# Designing a minibinder for an L,D-transpeptidase

The target is an L,D-transpeptidase from Negativicutes, possibly one domain of it.

Target sequence: MHGSIIQKQSTVCEPVYAQTAAVHGHQDWGTTYIEVSLKDQQLWLYKDGQCLLQSYLVSGNPTRKHGTPKGIYGLTYKTRNATLSGQGYDSKVKYWMPFNCNVGLHDAPWRSSFGGQIYKSNGSHGCLNLPPANAAKIYKNVDKNTPVIIY

Starting binder sequence: YEDYSPKVIAKYFRRFAKMQKQHQKNMKRLKKAGDEAGMAAAEALFKQQLRELFESFERDNRREMRRERRRQ

Predicted complex (target, then binder):
């Protein structure tokens, strides 16, 4: 299902899209923000002009009315050890970072892989599901109003 | 999900960064002056400007992707 060697080998902030991660200006603006490519099922965390993390993710599936919404958002809050209910499932997560009502970024410890085409058959209900270590790293580096840019 | 042109991504993320830098500078000034109402107004305007810029990003990308298809 997710035998993509590229996904498996992306353990540091070396972007699959060098042009996006190496874009002049946004790396030098000295602020924290998150870039999300839904097509590529990846995100990048930038802080103080550096790309601190590239992570694969699983988003919602737009053809199943659970698509992750595109746009520019700000984190509304963050909290640890949340139970996410009422999104069509009941999940305990260690790191909860909402940005649009009940849609947010969080760890998904029940998943064994991320990225690729997983969202088509086993997508979220809109949230951005992340490997636990990566969710932890994002959590440590973001705050309320940190921009999340999703395209 | 939709494909995005690296050129359009680079163009617009540069603009996002510039807009955010100016906003942070403005917020720092307002905070030093103790202007809470000004800070709230500036934050609202910034969010609106970002939303408008994102809409332009979407439009320009769709135009660019149509051009790429026609050139091939």

Every structure and binding outcome described here is computed rather than measured.

1. Relative to the starting binder, our first working design, A17→N with F54→E makes a much poorer predicted binder. Originally, A17 in the binder's first helix touches target W29, while F54 in the second rests against target K70, G71, I72, I149, I150 and Y151. The variant has no reliable pose. A charge on that largely nonpolar patch is probably costly, but the two replacements cannot be separated.

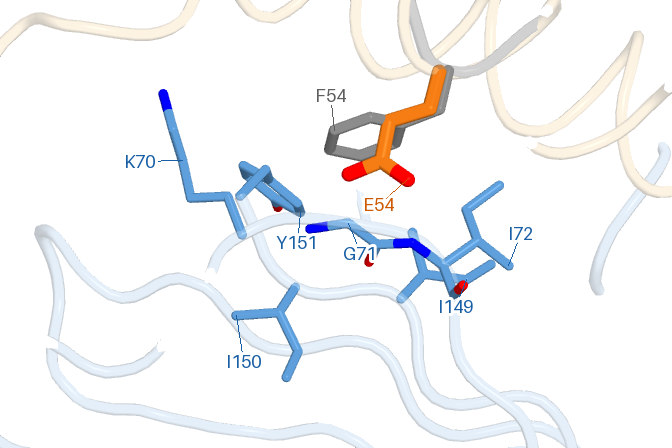
F54→E is overlaid on the earlier pose near target K70, I72, I149 and Y151, with the old side chain gray, the new one orange and target residues blue. Here and below, any dashes link polar atoms that lie close in one sampled model; some don't hold up in repeat predictions, and the text doesn't count them.

2. The predicted affinity conferred by F13→I and F57→Y falls far short of the working design's. Binder F13 lies against target Y33, E35, I149 and Y151, and binder F57 also meets Y151. Isoleucine stays nonpolar, whereas tyrosine adds a hydroxyl that may be hard to accommodate. With no dependable pose, the cause remains open.

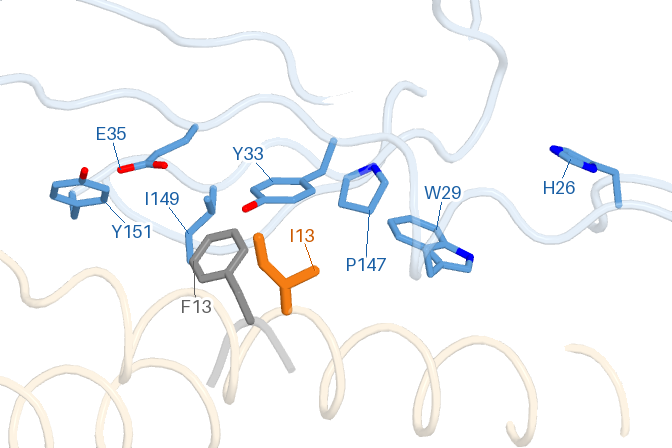
F13→I is shown with target Y33, E35, I149 and Y151.

3. The computed binding call for A17→S with F54→P is a large loss. The model cannot settle where this variant sits. Proline removes the binder's ring from the patch around target I72 and tends to break helices, while serine makes the binder's contact point for target W29 more polar. Either could contribute.

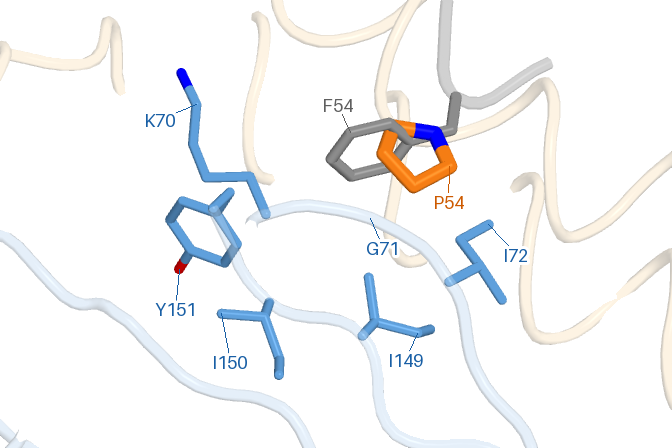
F54→P is overlaid on the earlier pose beside target I72, I149 and Y151.

4. Per the model, binding after I9→S and E58→D moves sharply downward, and the pose becomes uncertain. In the working design, I9 in the first helix leans on target Y151, and E58 in the second forms a salt bridge with target K70. Aspartate keeps the charge, but serine gives up most of the nonpolar surface, making it the likelier culprit.

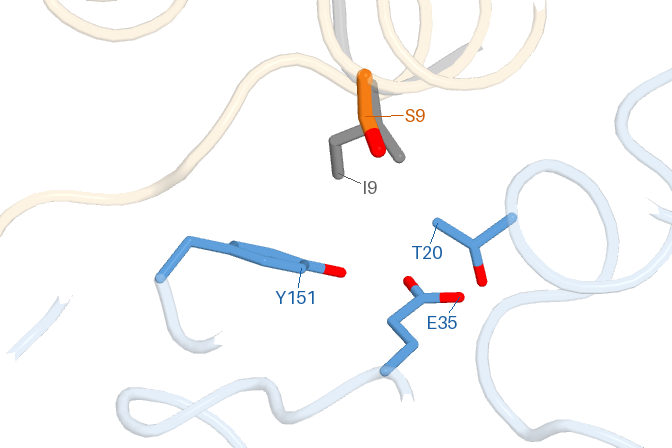
I9→S is overlaid on the earlier pose near target E35 and Y151.

5. The Y1→M, Y4→V variant is set against the working design, and its predicted binding is greatly inferior. Both tyrosines lie in the binder's opening loop. Y1 nestles against target L38, K39, P62 and Y119 and hydrogen-bonds to the backbone of target G60 and T68. Y4 touches target Y151 and hydrogen-bonds to target K70. Neither replacement has a ring or a hydroxyl, which may explain why no clear pose emerges.

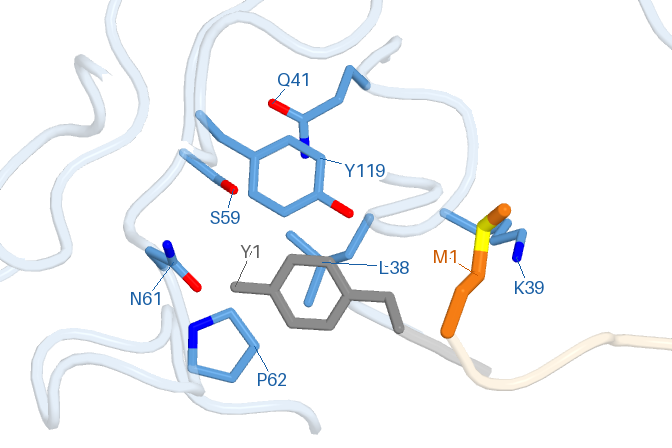
Y1→M is overlaid on the earlier pose among target L38, K39, P62 and Y119.

6. For I9→Q with A17→D, predicted affinity declines steeply from the working design. The original binder residues offer hydrocarbon to the rings of target Y151 and W29, respectively. An amide and a carboxylate are harder to withdraw from water, a plausible reason that the model cannot place this variant.

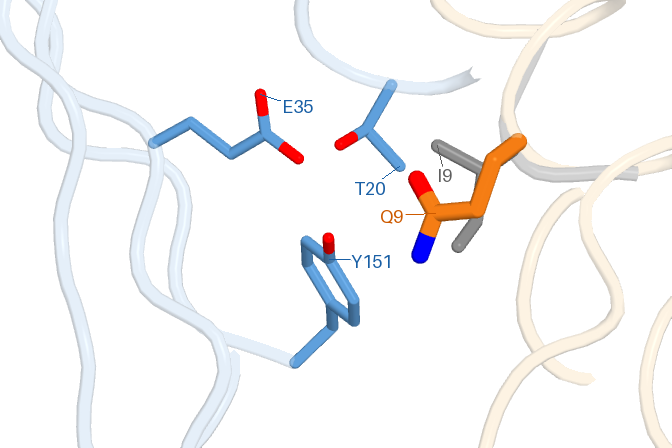
I9→Q is overlaid on the earlier pose near target E35 and Y151.

7. Relative to the working design, A17→G, F54→L and E58→D make a much weaker predicted binder, with no trustworthy pose. Leucine is nonpolar but may not cover the patch around target I72 and Y151 as a flat ring does. Glycine also removes the methyl group facing target W29 and can loosen the helix, so the blame is uncertain.

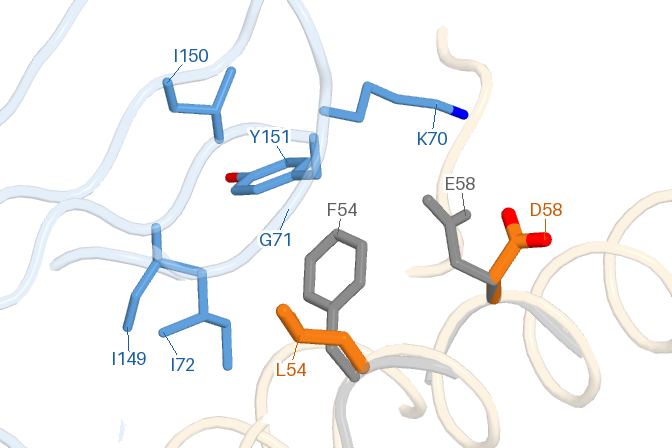
F54→L and E58→D are overlaid on the earlier pose near target K70, I72 and Y151.

8. The predicted affinity conferred by F16→M, K47→A and E58→D roughly equals that of the working design, which stays in place. Binder M16 meets target I72 and I149 just as F16 does, and binder D58 keeps the salt bridge to target K70. Alanine at binder position 47 gives up only a faint contact with target N145. D58 is tolerated here, which points toward its companions as the trouble in designs 4 and 7.

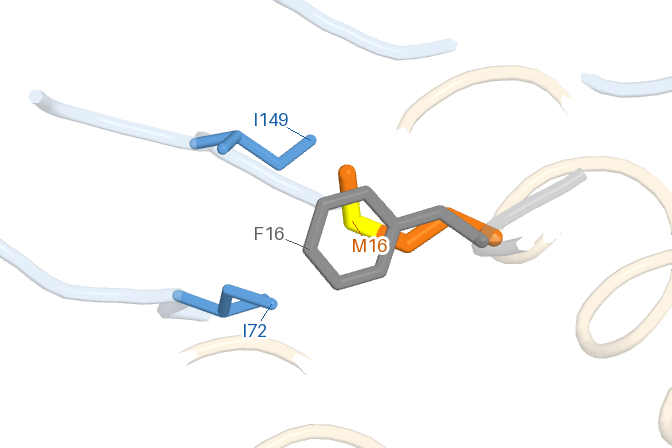
F16→M is shown with target I72 and I149.

9. The computed binding call for E2→A, A10→R and L50→F is a heavy loss. Alanine cannot make binder E2's salt bridge to target K70, and phenylalanine may crowd the spot where binder L50 meets target I72. Binder A10 has no lasting contact to lose, though arginine adds bulk and charge. The pose is too uncertain to distinguish these effects.

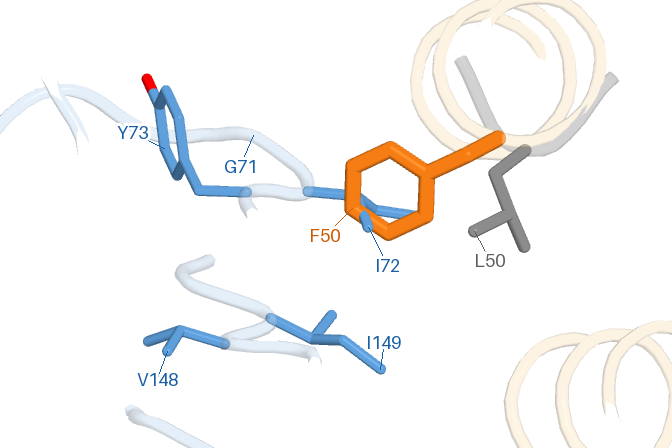
L50→F is overlaid on the earlier pose near target G71, I72 and Y73.

10. Per the model, binding after E2→F, K47→H and E58→Q moves far downward, leaving no credible pose. Binder K47 only brushes target N145, but both glutamates pair with target K70. Removing both negative partners of that lysine is a reasonable explanation.

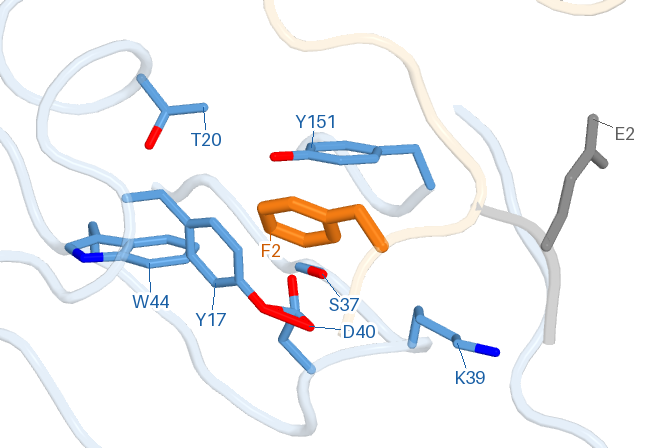
E2→F is overlaid on the earlier pose near target Y17, K39 and Y151.

11. The Y1→L, I9→N, F57→I variant is compared with the working design, and its modelled binding is markedly inferior. The binder gives up its ring near target P62 and Y119, and both I9 and F57, which flank target Y151, are altered. No firm pose results, perhaps because separate anchors weaken together.

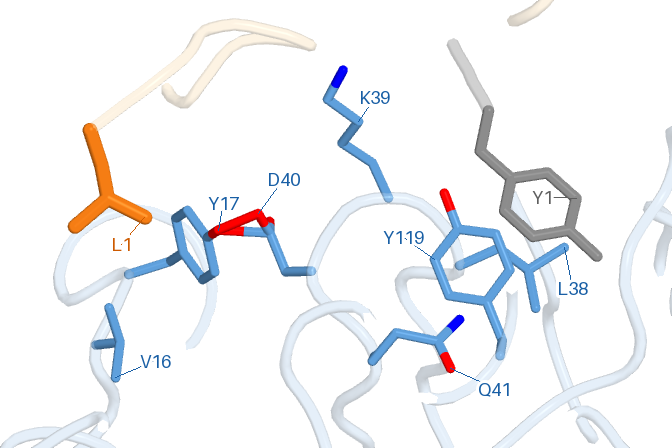
Y1→L is overlaid on the earlier pose near target L38, K39 and Y119.

12. For F13→I with A17→I, predicted affinity improves on the working design, and both replacements are carried forward. Binder I13 keeps target I149 but lets go of Y33, E35 and Y151. One helical turn along, binder I17 retains target W29 and also reaches Y33. The larger side chain may compensate for the smaller one. F13→I also appears in design 2, so its effect should be read together with its partners.

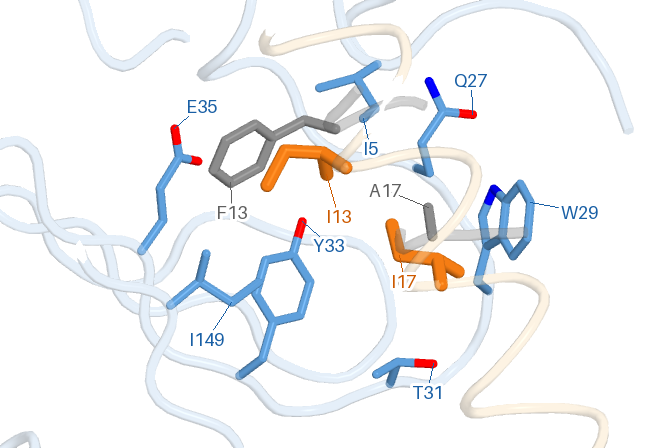
F13→I and A17→I are shown with target W29, Y33, E35 and I149.

13. Relative to the new working design, Y4→N, K21→N and E58→Y make a far poorer predicted binder. Binder Y4 and E58 both engage target K70, Y4 also touches target Y151, and binder K21 lies along target W29. Shorter side chains and a lost charge could undo these contacts, but the model offers no secure pose to check.

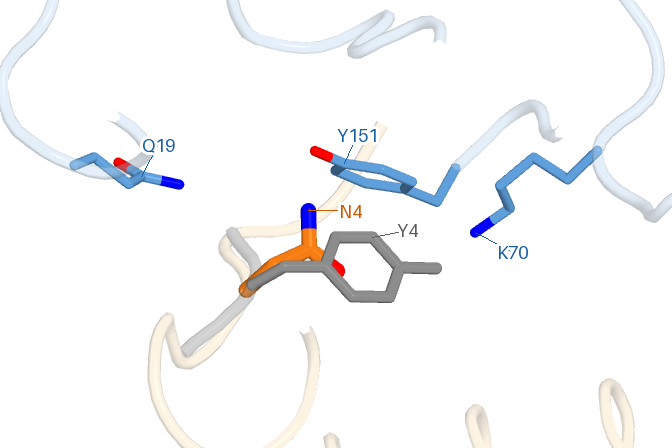
Y4→N is overlaid on the earlier pose near target K70 and Y151.

14. The predicted affinity conferred by R14→K, E43→A and F57→G trails the working design's by a wide margin. Binder position 14 has no persistent contact either way, position 43 trades a glancing touch on target N145 for Q19, and G57 loses target Y151. As the pose shifts, binder Y12 gains target I72 and I149, but binder Y4 loses its hydrogen bond to target K70, and binder F54 leaves target I72 and I150. Removing the ring at 57 plausibly unsettles the arrangement.

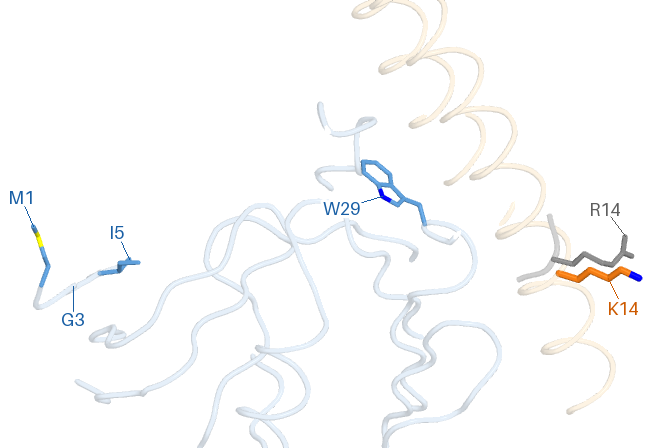
R14→K is shown with target M1, G3, I5 and W29.

15. The computed binding call for F16→L, Q20→T and F46→W is a large gain, and this becomes the working design. Binder L16 keeps target I72, P147 and I149 while releasing Y33, and binder T20 touches target P147 as Q20 does. In the second helix, W46 reaches target G74 and N145, where F46 has no stable contact. The pose shifts, bringing binder L50 to target Y73 and binder L53 to target I72, while binder F54 loses target I150. The helices may seat better, though no replacement earns the credit alone.

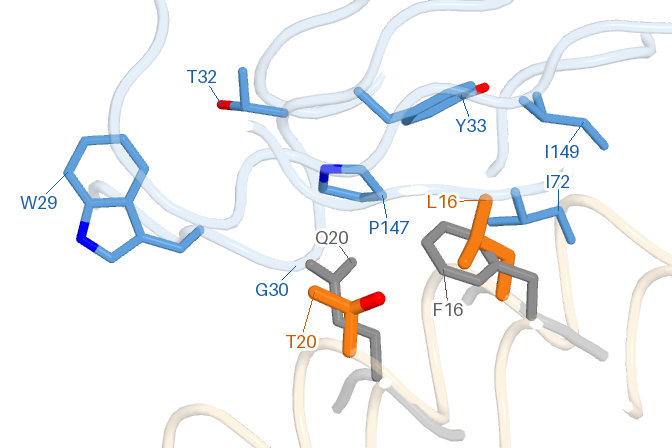
F16→L and Q20→T are shown with target Y33, I72, P147 and I149.

16. Per the model, binding after M19→I, T20→Q and W46→F moves neither up nor down appreciably, so the working design stays. Binder position 19 remains out of steady contact, and F46 keeps target N145 but not G74. Binder Q20 retains target P147, adds T31 and hydrogen-bonds to the T32 backbone. Binder K21 and Q24 gain hydrogen bonds to the target backbone, perhaps offsetting binder L16's loss of target I72 and I149 and binder F54's loss of target Y151. With two of the previous replacements reversed, neither T20 nor W46 appears essential.

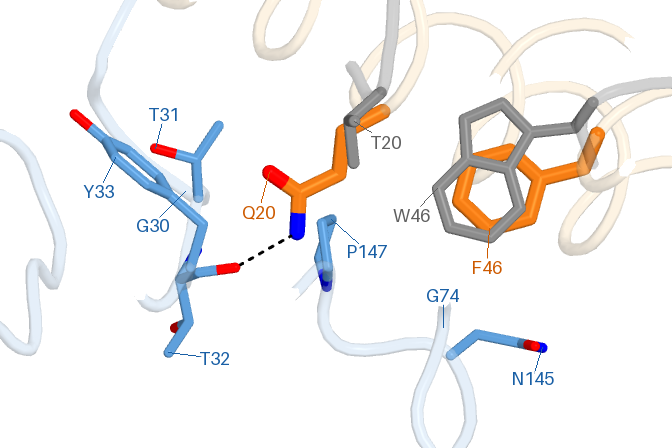
T20→Q and W46→F are shown with target T31, T32, G74, N145 and P147.

17. The I9→Y, A10→W, E58→Q variant is set against the working design, and its predicted binding is far inferior. Binder Y9 keeps target Y151 and hydrogen-bonds to target E35, but loses target Y17. Binder positions 10 and 58 lose their slight contacts with target Y17 and K70. In the shifted pose, binder H23 meets target N145, but binder E2 and Y4 release target K70, and binder F54 leaves target Y151. The added bulk may displace these anchors.

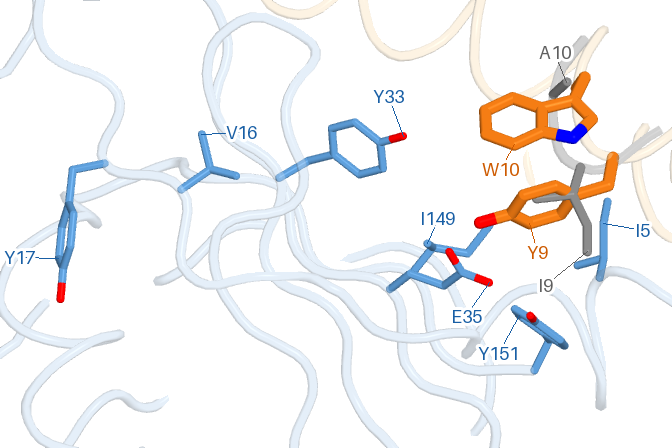
I9→Y and A10→W are shown with target Y17, E35 and Y151.

18. For D3→Q, L16→N and E43→N, predicted affinity drops far below the working design's, and the binder adopts a different pose. Binder Q3 loses the salt bridge to target K39 and only grazes target E35 and Y151. Binder N16 exchanges nonpolar contact with target I72, P147 and I149 for a hydrogen bond to the I72 backbone. Binder position 43 drifts from target K144 and N145 toward T11, V12 and C13. The new hydrogen bond seems poor compensation for the lost packing and charge pairing.

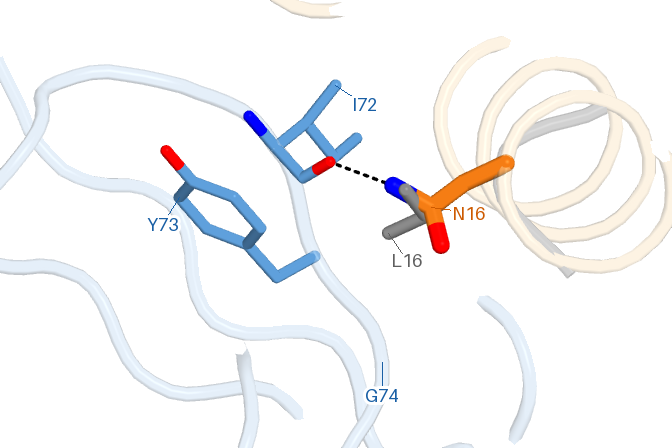
L16→N is shown near target I72, Y73 and G74, with the old binder overlaid on the new pose.

The best overall is design 15, carrying F13→I, F16→L, A17→I, Q20→T and F46→W. It is predicted to bind far better than the starting binder, with a confidently modelled interface.

Final binder sequence: YEDYSPKVIAKYIRRLIKMTKQHQKNMKRLKKAGDEAGMAAAEALWKQQLRELFESFERDNRREMRRERRRQ

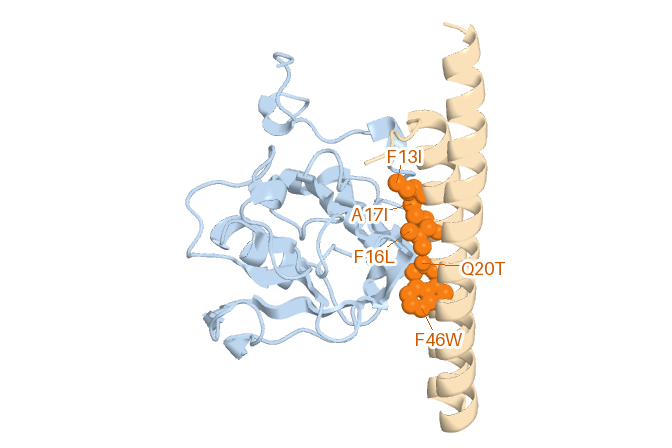
The final complex has the target in pale blue, the binder in pale orange and the side chains that differ from the start as orange spheres.

The predictions favor nonpolar cover over the target's strand residues Y33, I72, P147, I149 and Y151. On the binder's first helix, this means medium-sized hydrophobic side chains: I9, I13, L16 and I17. On the second, it means phenylalanines at 54 and 57 against target Y151, with L50, L53 and F54 on target I72. Toward the edge, the binder accommodates threonine or glutamine at 20, and tryptophan or phenylalanine at 46 near target N145.

The predictions also favor keeping the binder's opening loop, with tyrosines at 1 and 4 and acidic residues at 2 and 3 facing target K70 and K39, respectively. They disfavor polar replacements at binder positions 9, 16 and 17, added bulk at 9 and 10, replacing F54 or F57, and removing the negative charges near target K70. Because every design changes several residues, these preferences are inferences from combinations.